# Mutating a nanobody against Immunity protein 50

An arginine sits in a loop of Immunity protein 50 from Bacillales, offering a positive charge, hydrogen bond donors and a long side chain to pack against. It lies within the site modeled for this nanobody.

The target sequence: MWCEFLQRNKFLSSLYAGEVPKLLNVRMAEIKLSDDGRKFTVFFNMPRFADIPPSKWISLGYNTVFVELAFVDITEIMIKSSGGKYRGNIEIQKNEDGKFEVCISGTVEINLTADFGIVKEVTGYISETPE

The starting nanobody: QVQLVETGGGLVQPGGSLRLSCTASGFTFSSYYEYWVRQAPGKGLEWLSGIDLDDNDPSYARSVKGRFTISRDNAKNTLYLQMNSLQPDDTAVYFCVKDTFDEEEGEEEEYWGQGTQVTVSS

Here is the predicted structure of the unmutated complex.
């Protein structure tokens, strides 16, 4: 479970029956490297909509779950991007030293190690091209 | 209307200590994650420390690990930040944040305090 060790994961987990979907071939709307390279943020659509959406989301006709993750106190990061729309796999593991290892592969390649990982925000919206 | 009130800020000399407190005003609510952030003059928000209330497992930013300690008094629904070995670059406004989870709506809400000034100066 990729989100198991992330802080603030409770709302995200509540949206899905059983396990939260693996992040395979997800559309990443934005990546950010900030704070003098110490913070990495990724914004993406979940690969499928919520199994147990909030009643408000149903009322609003939402069909897409949008997630912001942040990784902080980065020890090392590599980013290789050719431009264009970002799409790929996101793998998140916590190693035996208690650090996060994040690997993004696809139309953008990212490898990082960070001390701390958190679900910054989970929202719904209407996408004309849902995942 | 819920308001969070931070107390315990002030002026302290380098090497000193302060303990910040954060208490809800109005009525009690259940939160699942509580944390401290600060904003130094002319800078953005910096996350410092957070605590997951389900397993009482604190986390710390590298800049404060070993110097700051987050804790809760569950009976008083109060969040604390013990700050030791303070230095001039710890000068900032410190905010507490409490996240709630509405199980029926499946929504998170963040409640922020007004902030308390901490100034570390000779």
């Amino acid at each position: 479970m990729w989100c198991e060790f992330l802080q603030r994961n409770k709302f995200l987990s509540s949206l899905y029956a059983g396990e939260v979907p693996k992040l395979l071939n997800v559309r990443m709307a934005e990546i950010k490297l900030s704070d003098d390279g110490r913070k990495f943020t990724v914004f993406f659509n979940m690969p499928r909509f919520a199994d147990i959406p909030p009643s408000k989301w149903i009322s609003l006709g939402y069909n897409t779950v949008f997630v912001e993750l942040a990784f902080v106190d980065i020890t090392e990061i590599m980013i290789k991007s050719s431009g264009g729309k970002y799409r790929g796999n996101i793998e998140i593991q916590k190693n035996e030293d208690g650090k996060f290892e994040v690997c993004i592969s696809g139309t953008v390649e990212i490898n990082l190690t960070a001390d701390f990982g958190i679900v910054k925000e989970v929202t719904g919206y209407i996408s004309e091209t849902p995942e | 209307q819920v308001q969070l009130v931070e107390t315990g800020g002030g002026l302290v000399q380098p090497g000193g200590s302060l303990r910040l407190s954060c208490t809800a005003s109005g009525f009690t609510f259940s939160s699942y994650y509580e944390y401290w952030v600060r904003q130094a003059p002319g800078k953005g928000l910096e996350w410092l420390s957070g605590i997951d209330l389900d397993d009482n497992d604190p986390s710390y930013a590298r800049s404060v690990k070993g110097r700051f300690t987050i804790s809760r008094d569950n009976a008083k629904n109060t969040l604390y930040l013990q700050m030791n070995s303070l230095q001039p670059d710890d000068t900032a406004v410190y905010f507490c944040v409490k996240d709630t989870f509405d199980e029926e709506e499946g929504e998170e809400e963040e409640y922020w305090g007004q902030g308390t000034q901490v100034t570390v100066s000779s």

All structures here are computed, and the binding effects estimated from them have not been tested by experiment. Residues are numbered sequentially along each chain, not by an antibody scheme.

That arginine is the target's R8, which initially forms salt bridges with binder D99, E108 and E110 in CDR3. Binder F101 rests against target K10 and F11, while binder Y33 in CDR1 covers target Q7, R8 and I118. Each mutant is compared with the reference, the best design so far, beginning with the starting nanobody.

## G106W

What happens when a CDR3 glycine becomes tryptophan?

G106W is expected to hurt, so the reference stays. The glycine only grazes target F11 and P54, and the mutant has no reliably modeled binding position. The loop may need glycine's flexibility or lack room for a large ring.

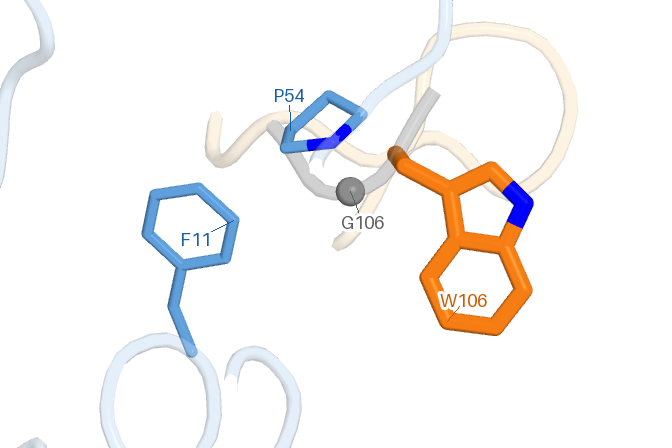
G106W beside target F11 and P54, with the old side chain in gray, the new one in orange and target residues in blue. In every panel, a dashed line is a polar contact in that particular model; the discussion ignores those that don't recur across predictions.

## F101K and E110V

How does CDR3 respond to lysine at 101 and valine at 110?

The predicted effect is strongly negative, and both mutations are dropped. They remove the ring lying against target K10 and F11 and an acid paired with target R8. The mutant cannot be placed with confidence, but extra positive charge plausibly suits this basic patch poorly.

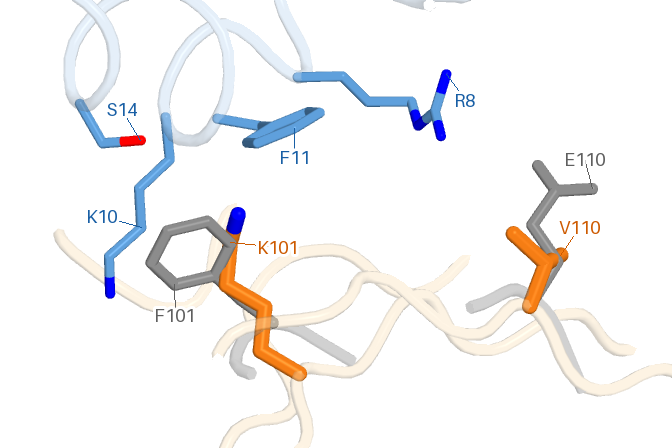
F101K and E110V laid onto the earlier design's pose, with target R8, K10, F11 and S14.

## D99S and E108M

What if two CDR3 acids give way to serine and methionine?

This pair is expected to help, and the mutant becomes the reference. Both positions lose their salt bridges to target R8, but binder S99 hydrogen bonds to it and packs against it. Binder M108 keeps the contact with target F11 and extends to K120, E121 and V122. Elsewhere, binder Y33 gains a hydrogen bond to target Q7 and binder F101 reaches target L15, while binder Y32 leaves target K10.

A flexible, nonpolar side chain may suit the surface around target F11 better than an acid does, though neither mutation is tested alone.

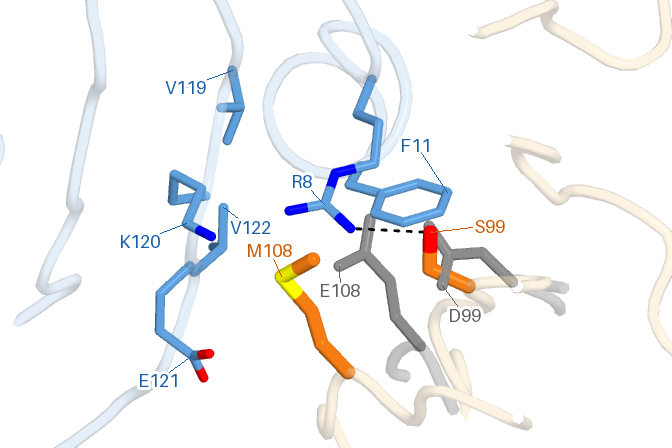
E108M and D99S with target R8, F11 and V119 through V122.

## S99L and T100Y

What comes of enlarging neighboring CDR3 residues to leucine and tyrosine?

S99L with T100Y is expected to hurt badly and is not kept. Leucine cannot make serine's side-chain hydrogen bond to target R8, and tyrosine adds bulk where threonine only brushes target F11. Crowding is possible, but there is no trustworthy model of the complex to show it.

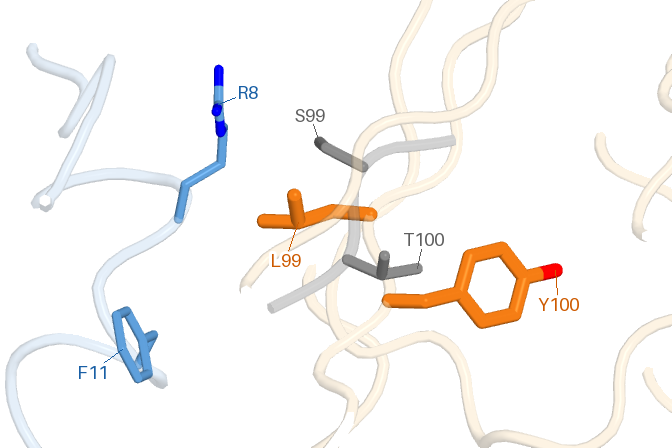
S99L and T100Y near target R8 and F11.

## E104D and E110D

Does it matter if two CDR3 glutamates shorten to aspartate?

The predicted effect is positive, making this the new reference. Binder D104 keeps the backbone hydrogen bonds to target S55 and K56, and binder D110 keeps the salt bridge to target R8. Binder Y32 now packs against target R8 and K10, and binder F101 shifts from target L15 to K10. The binder loses Y33's hydrogen bond to target Q7 and E107's salt bridge to target K56.

A shorter acid may hold its partner with less freedom of movement, but the contacts do not clearly explain the gain.

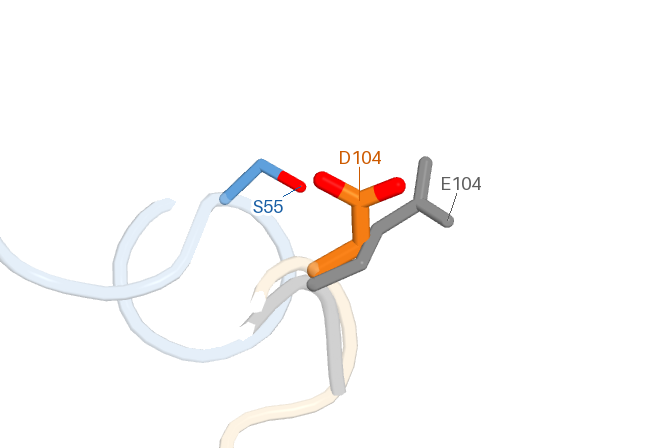
E104D beside target S55.

## E103L

What does leucine do in place of the CDR3 glutamate at 103?

E103L is expected to make little difference, and the reference stands. The glutamate hardly meets target P54 and S55, whereas leucine packs against target F11. A new nonpolar contact does not necessarily improve predicted binding.

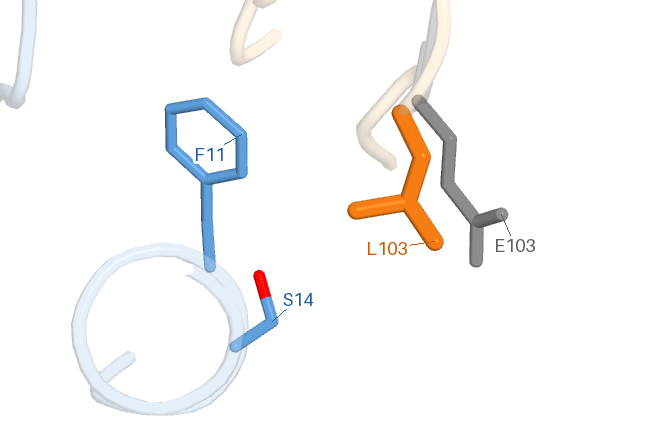
E103L with target F11 and S14.

## S59H

How does histidine compare with serine at 59 in CDR2?

The predicted effect is about neutral, so serine stays. Both residues hydrogen bond to target Q7 and pack against Q7 and F116, suggesting that either polar side chain can do this job.

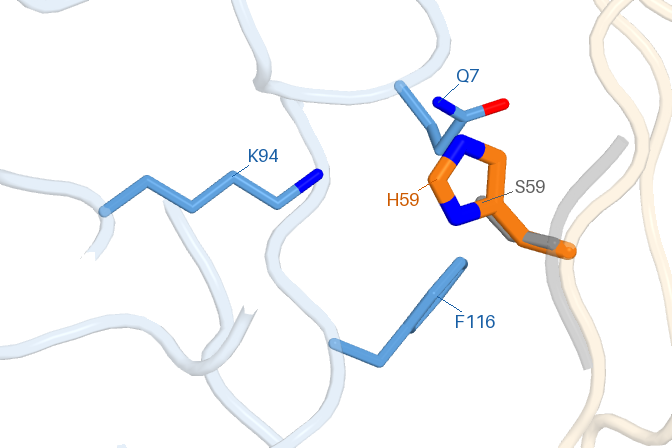
S59H with target Q7, K94 and F116.

## E105Y and D110W

What if tyrosine and tryptophan replace two CDR3 acids?

A large negative effect is predicted, and the mutant is set aside. In the reference, binder E105 forms a salt bridge with target K56 and a backbone hydrogen bond to target W57, while binder D110 pairs with target R8. Neutral rings cannot replace those charges, which may be why no dependable binding arrangement emerges.

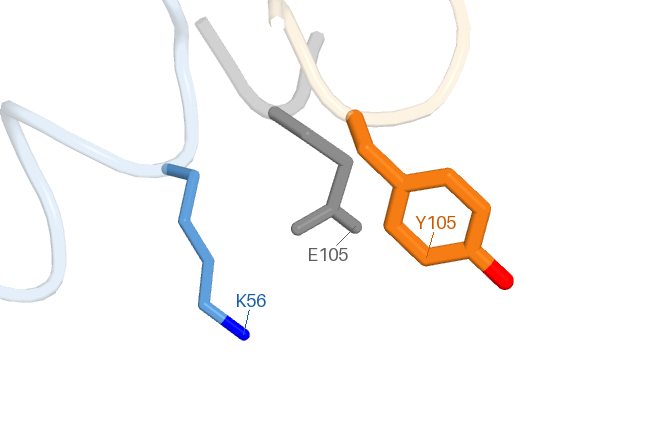
E105Y laid onto the earlier design's pose, beside target K56.

## D104E

What happens when CDR3 position 104 returns to glutamate?

Essentially no change is predicted, and D104 remains. Glutamate keeps the backbone-to-backbone hydrogen bonds with target S55 and K56, though another bond to S55 disappears. Because this position works through its main chain, side-chain length seems unimportant. That points to E110D as the likelier source of the earlier gain.

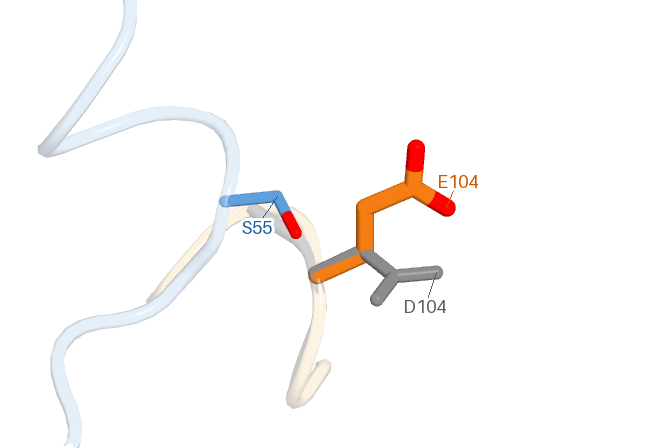
D104E beside target S55.

## S59T and M108Y

How do threonine in CDR2 and tyrosine in CDR3 fare together?

They are expected to hurt substantially, and neither is retained. Binder T59 still touches target F116 but loses Q7, including the hydrogen bond. Binder Y108 keeps the packing against target R8 and F11 and adds a hydrogen bond to R8, yet gives up methionine's reach to target E121 and V122. Contacts from other binder residues to target K10, S55 and T75 also go.

A branched side chain at 59 or a rigid ring at 108 may fit poorly, and their shares cannot be separated.

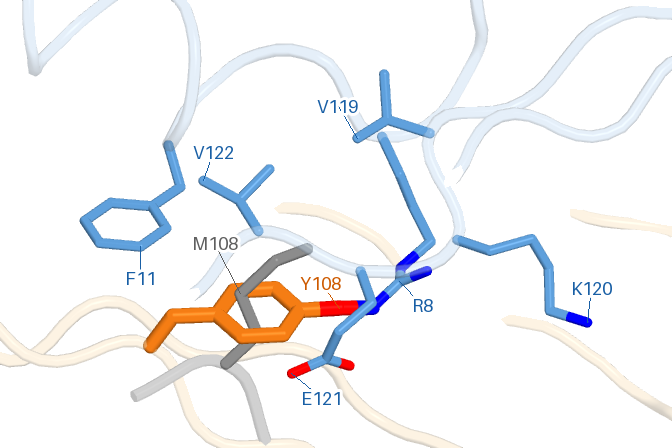
M108Y with target R8, F11 and V119 through V122.

## Y33D and F101V

What follows when aspartate and valine replace rings in CDR1 and CDR3?

The predicted effect is sharply negative, leaving the reference in place. Binder D33 touches target R8 and hydrogen bonds to its backbone, but loses target Q7 and I118. Binder V101 retains target F11 without reaching K10. The smaller side chains probably cover too little of this surface.

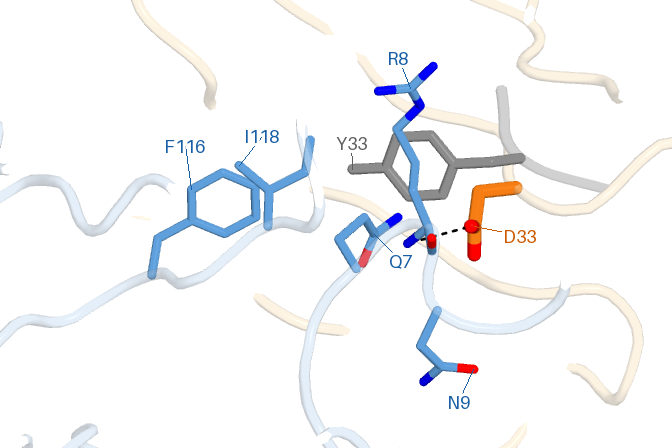
Y33D with target Q7, R8, N9, F116 and I118.

## Y33W and S99D

What about tryptophan in CDR1, with aspartate restored at 99 in CDR3?

This mutant is expected to hurt considerably and is discarded. Binder W33 keeps tyrosine's partners and adds target F116, while binder D99 and E107 regain salt bridges to target R8 and K56, respectively. Against that, binder Y32 leaves target R8, binder S59 stops packing against target Q7, and binder D104 loses a hydrogen bond to target S55. The larger ring may displace its neighbors, but these contacts do not account for so large a drop.

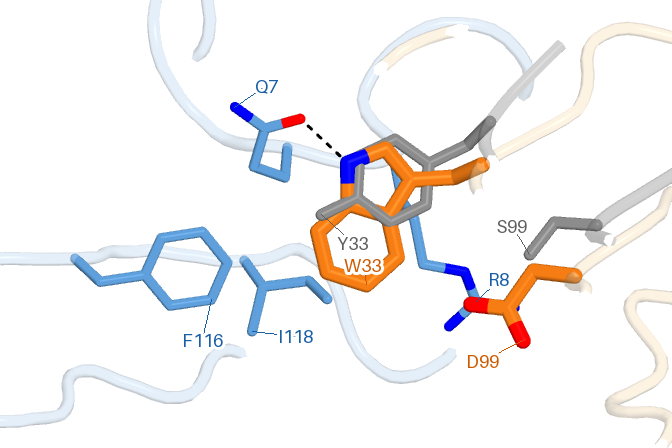
Y33W and S99D with target Q7, R8, F116 and I118.

## D52N

What does changing a CDR2 acid to its amide do?

D52N is expected to help and is carried into the new reference. Aspartate makes only glancing contact with target Q7 and R8. Asparagine packs against Q7 and hydrogen bonds to the backbone of target L6 and R8, while binder D57 gains a salt bridge to target K94.

Unlike a charged carboxylate, an amide can both donate and accept hydrogen bonds, which probably makes it a better match for this loop's exposed backbone.

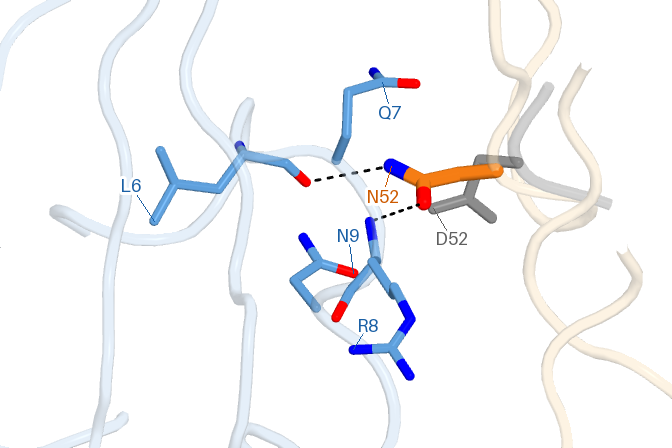
D52N with target L6, Q7, R8 and N9.

## E103L with N52 in place

Does the CDR3 leucine behave differently in this reference?

Its predicted effect is again negligible, and it is not adopted. Leucine meets target F11 as before, while binder D104 loses a backbone hydrogen bond to target S55. The gain and loss may cancel.

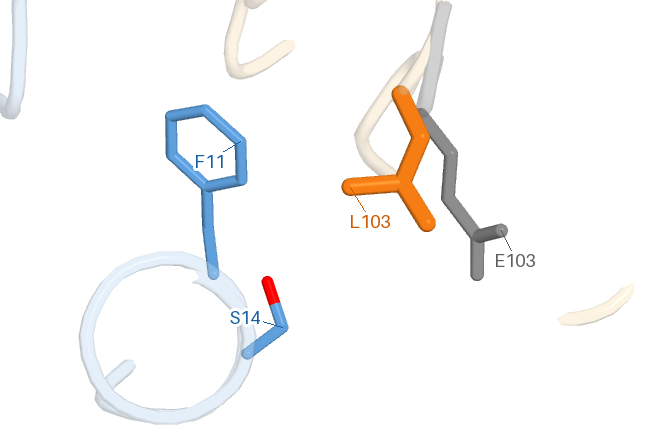
E103L near target F11 and S14.

## N56G and E103L

What if a CDR2 glycine accompanies that leucine?

The pair is expected neither to help nor to hurt appreciably, so the reference holds. Binder position 56 has no lasting target contact as asparagine or glycine. Binder L103 touches target F11 and makes a backbone hydrogen bond with target S55, but binder D104 loses a bond to S55 and binder D57 loses its salt bridge to target K94.

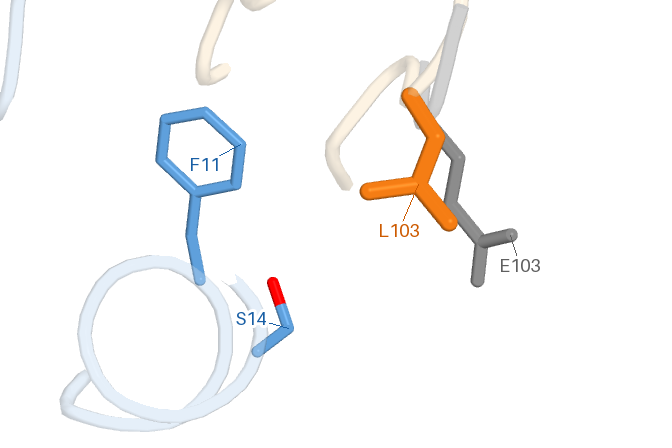
E103L alongside target F11 and S14.

## Y32D and E109S

What results from adding an acid to CDR1 and removing one from CDR3?

The predicted effect is very negative, and both mutations are left behind. Binder Y32 lies against target R8 and K10, whereas D32 merely skims target F11. Binder N52 loses its hold on target L6 and Q7, and binder D57 parts from target K94. New contacts elsewhere with target K10, F11 and L15 apparently do not compensate. Binder position 109 has no stable target contact in either form, so any role it plays is probably indirect.

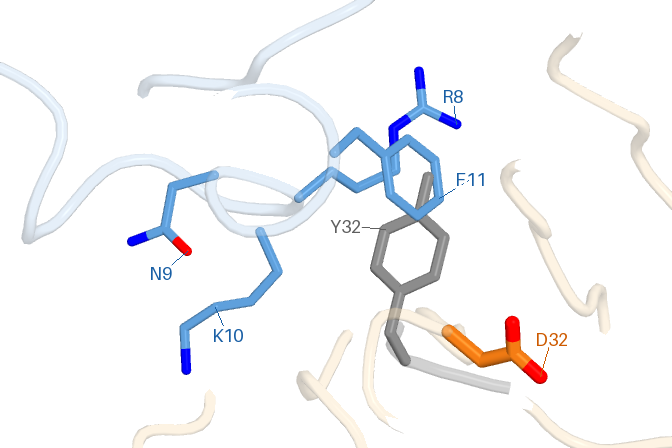
Y32D with target R8, N9, K10 and F11.

## Y32D and E103L

How does the same CDR1 aspartate fare with leucine at 103?

Little net effect is predicted, and the reference is unchanged. Here binder D32 keeps the packing against target R8 and K10 and hydrogen bonds to K10's backbone. Binder L103 meets target F11, while binder D54 stops packing against target K10. Aspartate at 32 can therefore be tolerated in the model.

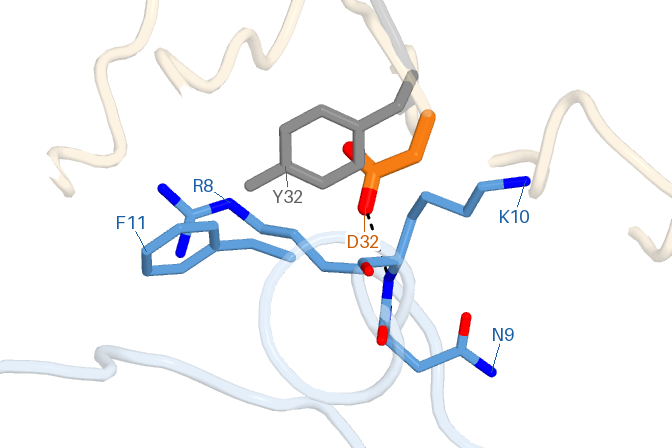
Y32D near target R8, N9, K10 and F11.

## Y32D and D55T

And if Y32D is paired with threonine at 55 in CDR2?

The expected effect is close to neutral, so neither mutation is kept. Binder D32 packs against target R8 and K10 and bonds to the backbone of N9 and K10, while binder position 55 makes no persistent contact before or after. Binder N52 trades its earlier contacts for a hydrogen bond to target Q7, and binder Y33 adds target F116.

Since Y32D is tolerated with two different partners, the earlier drop more likely comes from E109S or from that particular combination.

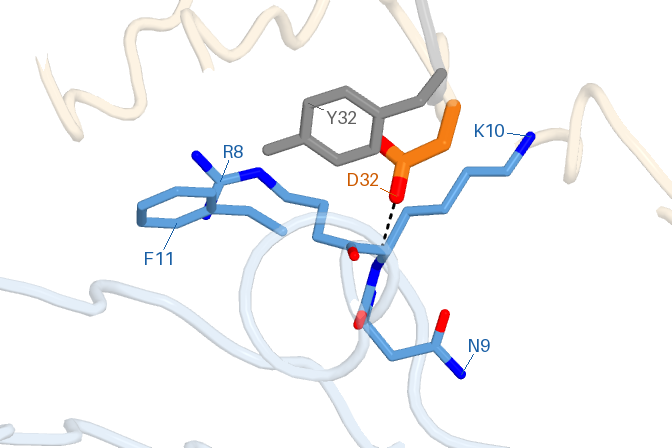
Y32D beside target R8, N9, K10 and F11.

## D52N, D99S, E104D, E108M and E110D together

The best design overall is the reference established by D52N. It carries these five mutations, has a confidently modeled interface and is predicted to bind far better than the start.

Its sequence: QVQLVETGGGLVQPGGSLRLSCTASGFTFSSYYEYWVRQAPGKGLEWLSGINLDDNDPSYARSVKGRFTISRDNAKNTLYLQMNSLQPDDTAVYFCVKSTFDEDEGEMEDYWGQGTQVTVSS

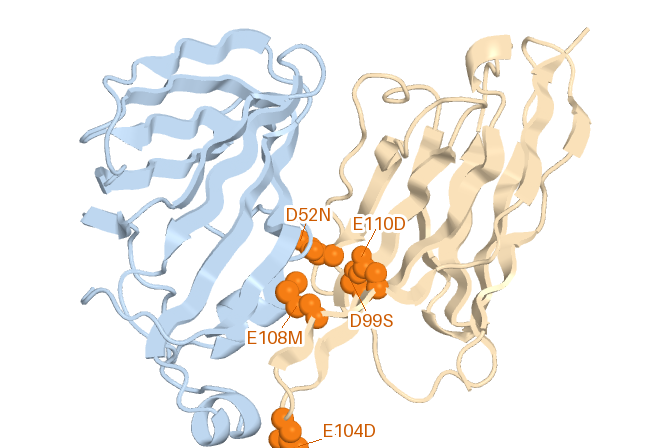
The whole final complex, with the target in pale blue, the binder in pale orange and side chains that differ from the start as orange spheres.

## What does this target want from a binder?

The predictions favor mixed chemistry around target R8: a short acid at binder 110, a small polar residue at 99, and a flexible methionine at 108 that also reaches target F11, E121 and V122. They favor binder Y33 over target Q7, R8 and I118, and binder F101 against target K10 and F11. Most of these preferences rest on paired mutations. The clearest single gain is the amide at binder 52, facing the backbone of target L6 and R8.

Farther out, serine or histidine at binder 59 serves target Q7, and either acid at 104 supports backbone bonds to target S55 and K56. In the final model, binder D54, D57 and E105 pair with target K10, K94 and K56, respectively. The binder's framework contributes W47 against target F116 and R62 against target D73, T75 and D115, though neither is varied.

The predictions disfavor tryptophan at binder 106 and combinations that put bulky residues at 99 and 100, place rings at 105 or 108, remove the acid at 110, or replace Y33 or F101. Binder E109 deserves caution despite lacking a steady target contact, while extra nonpolar contact from 103 brings no predicted benefit.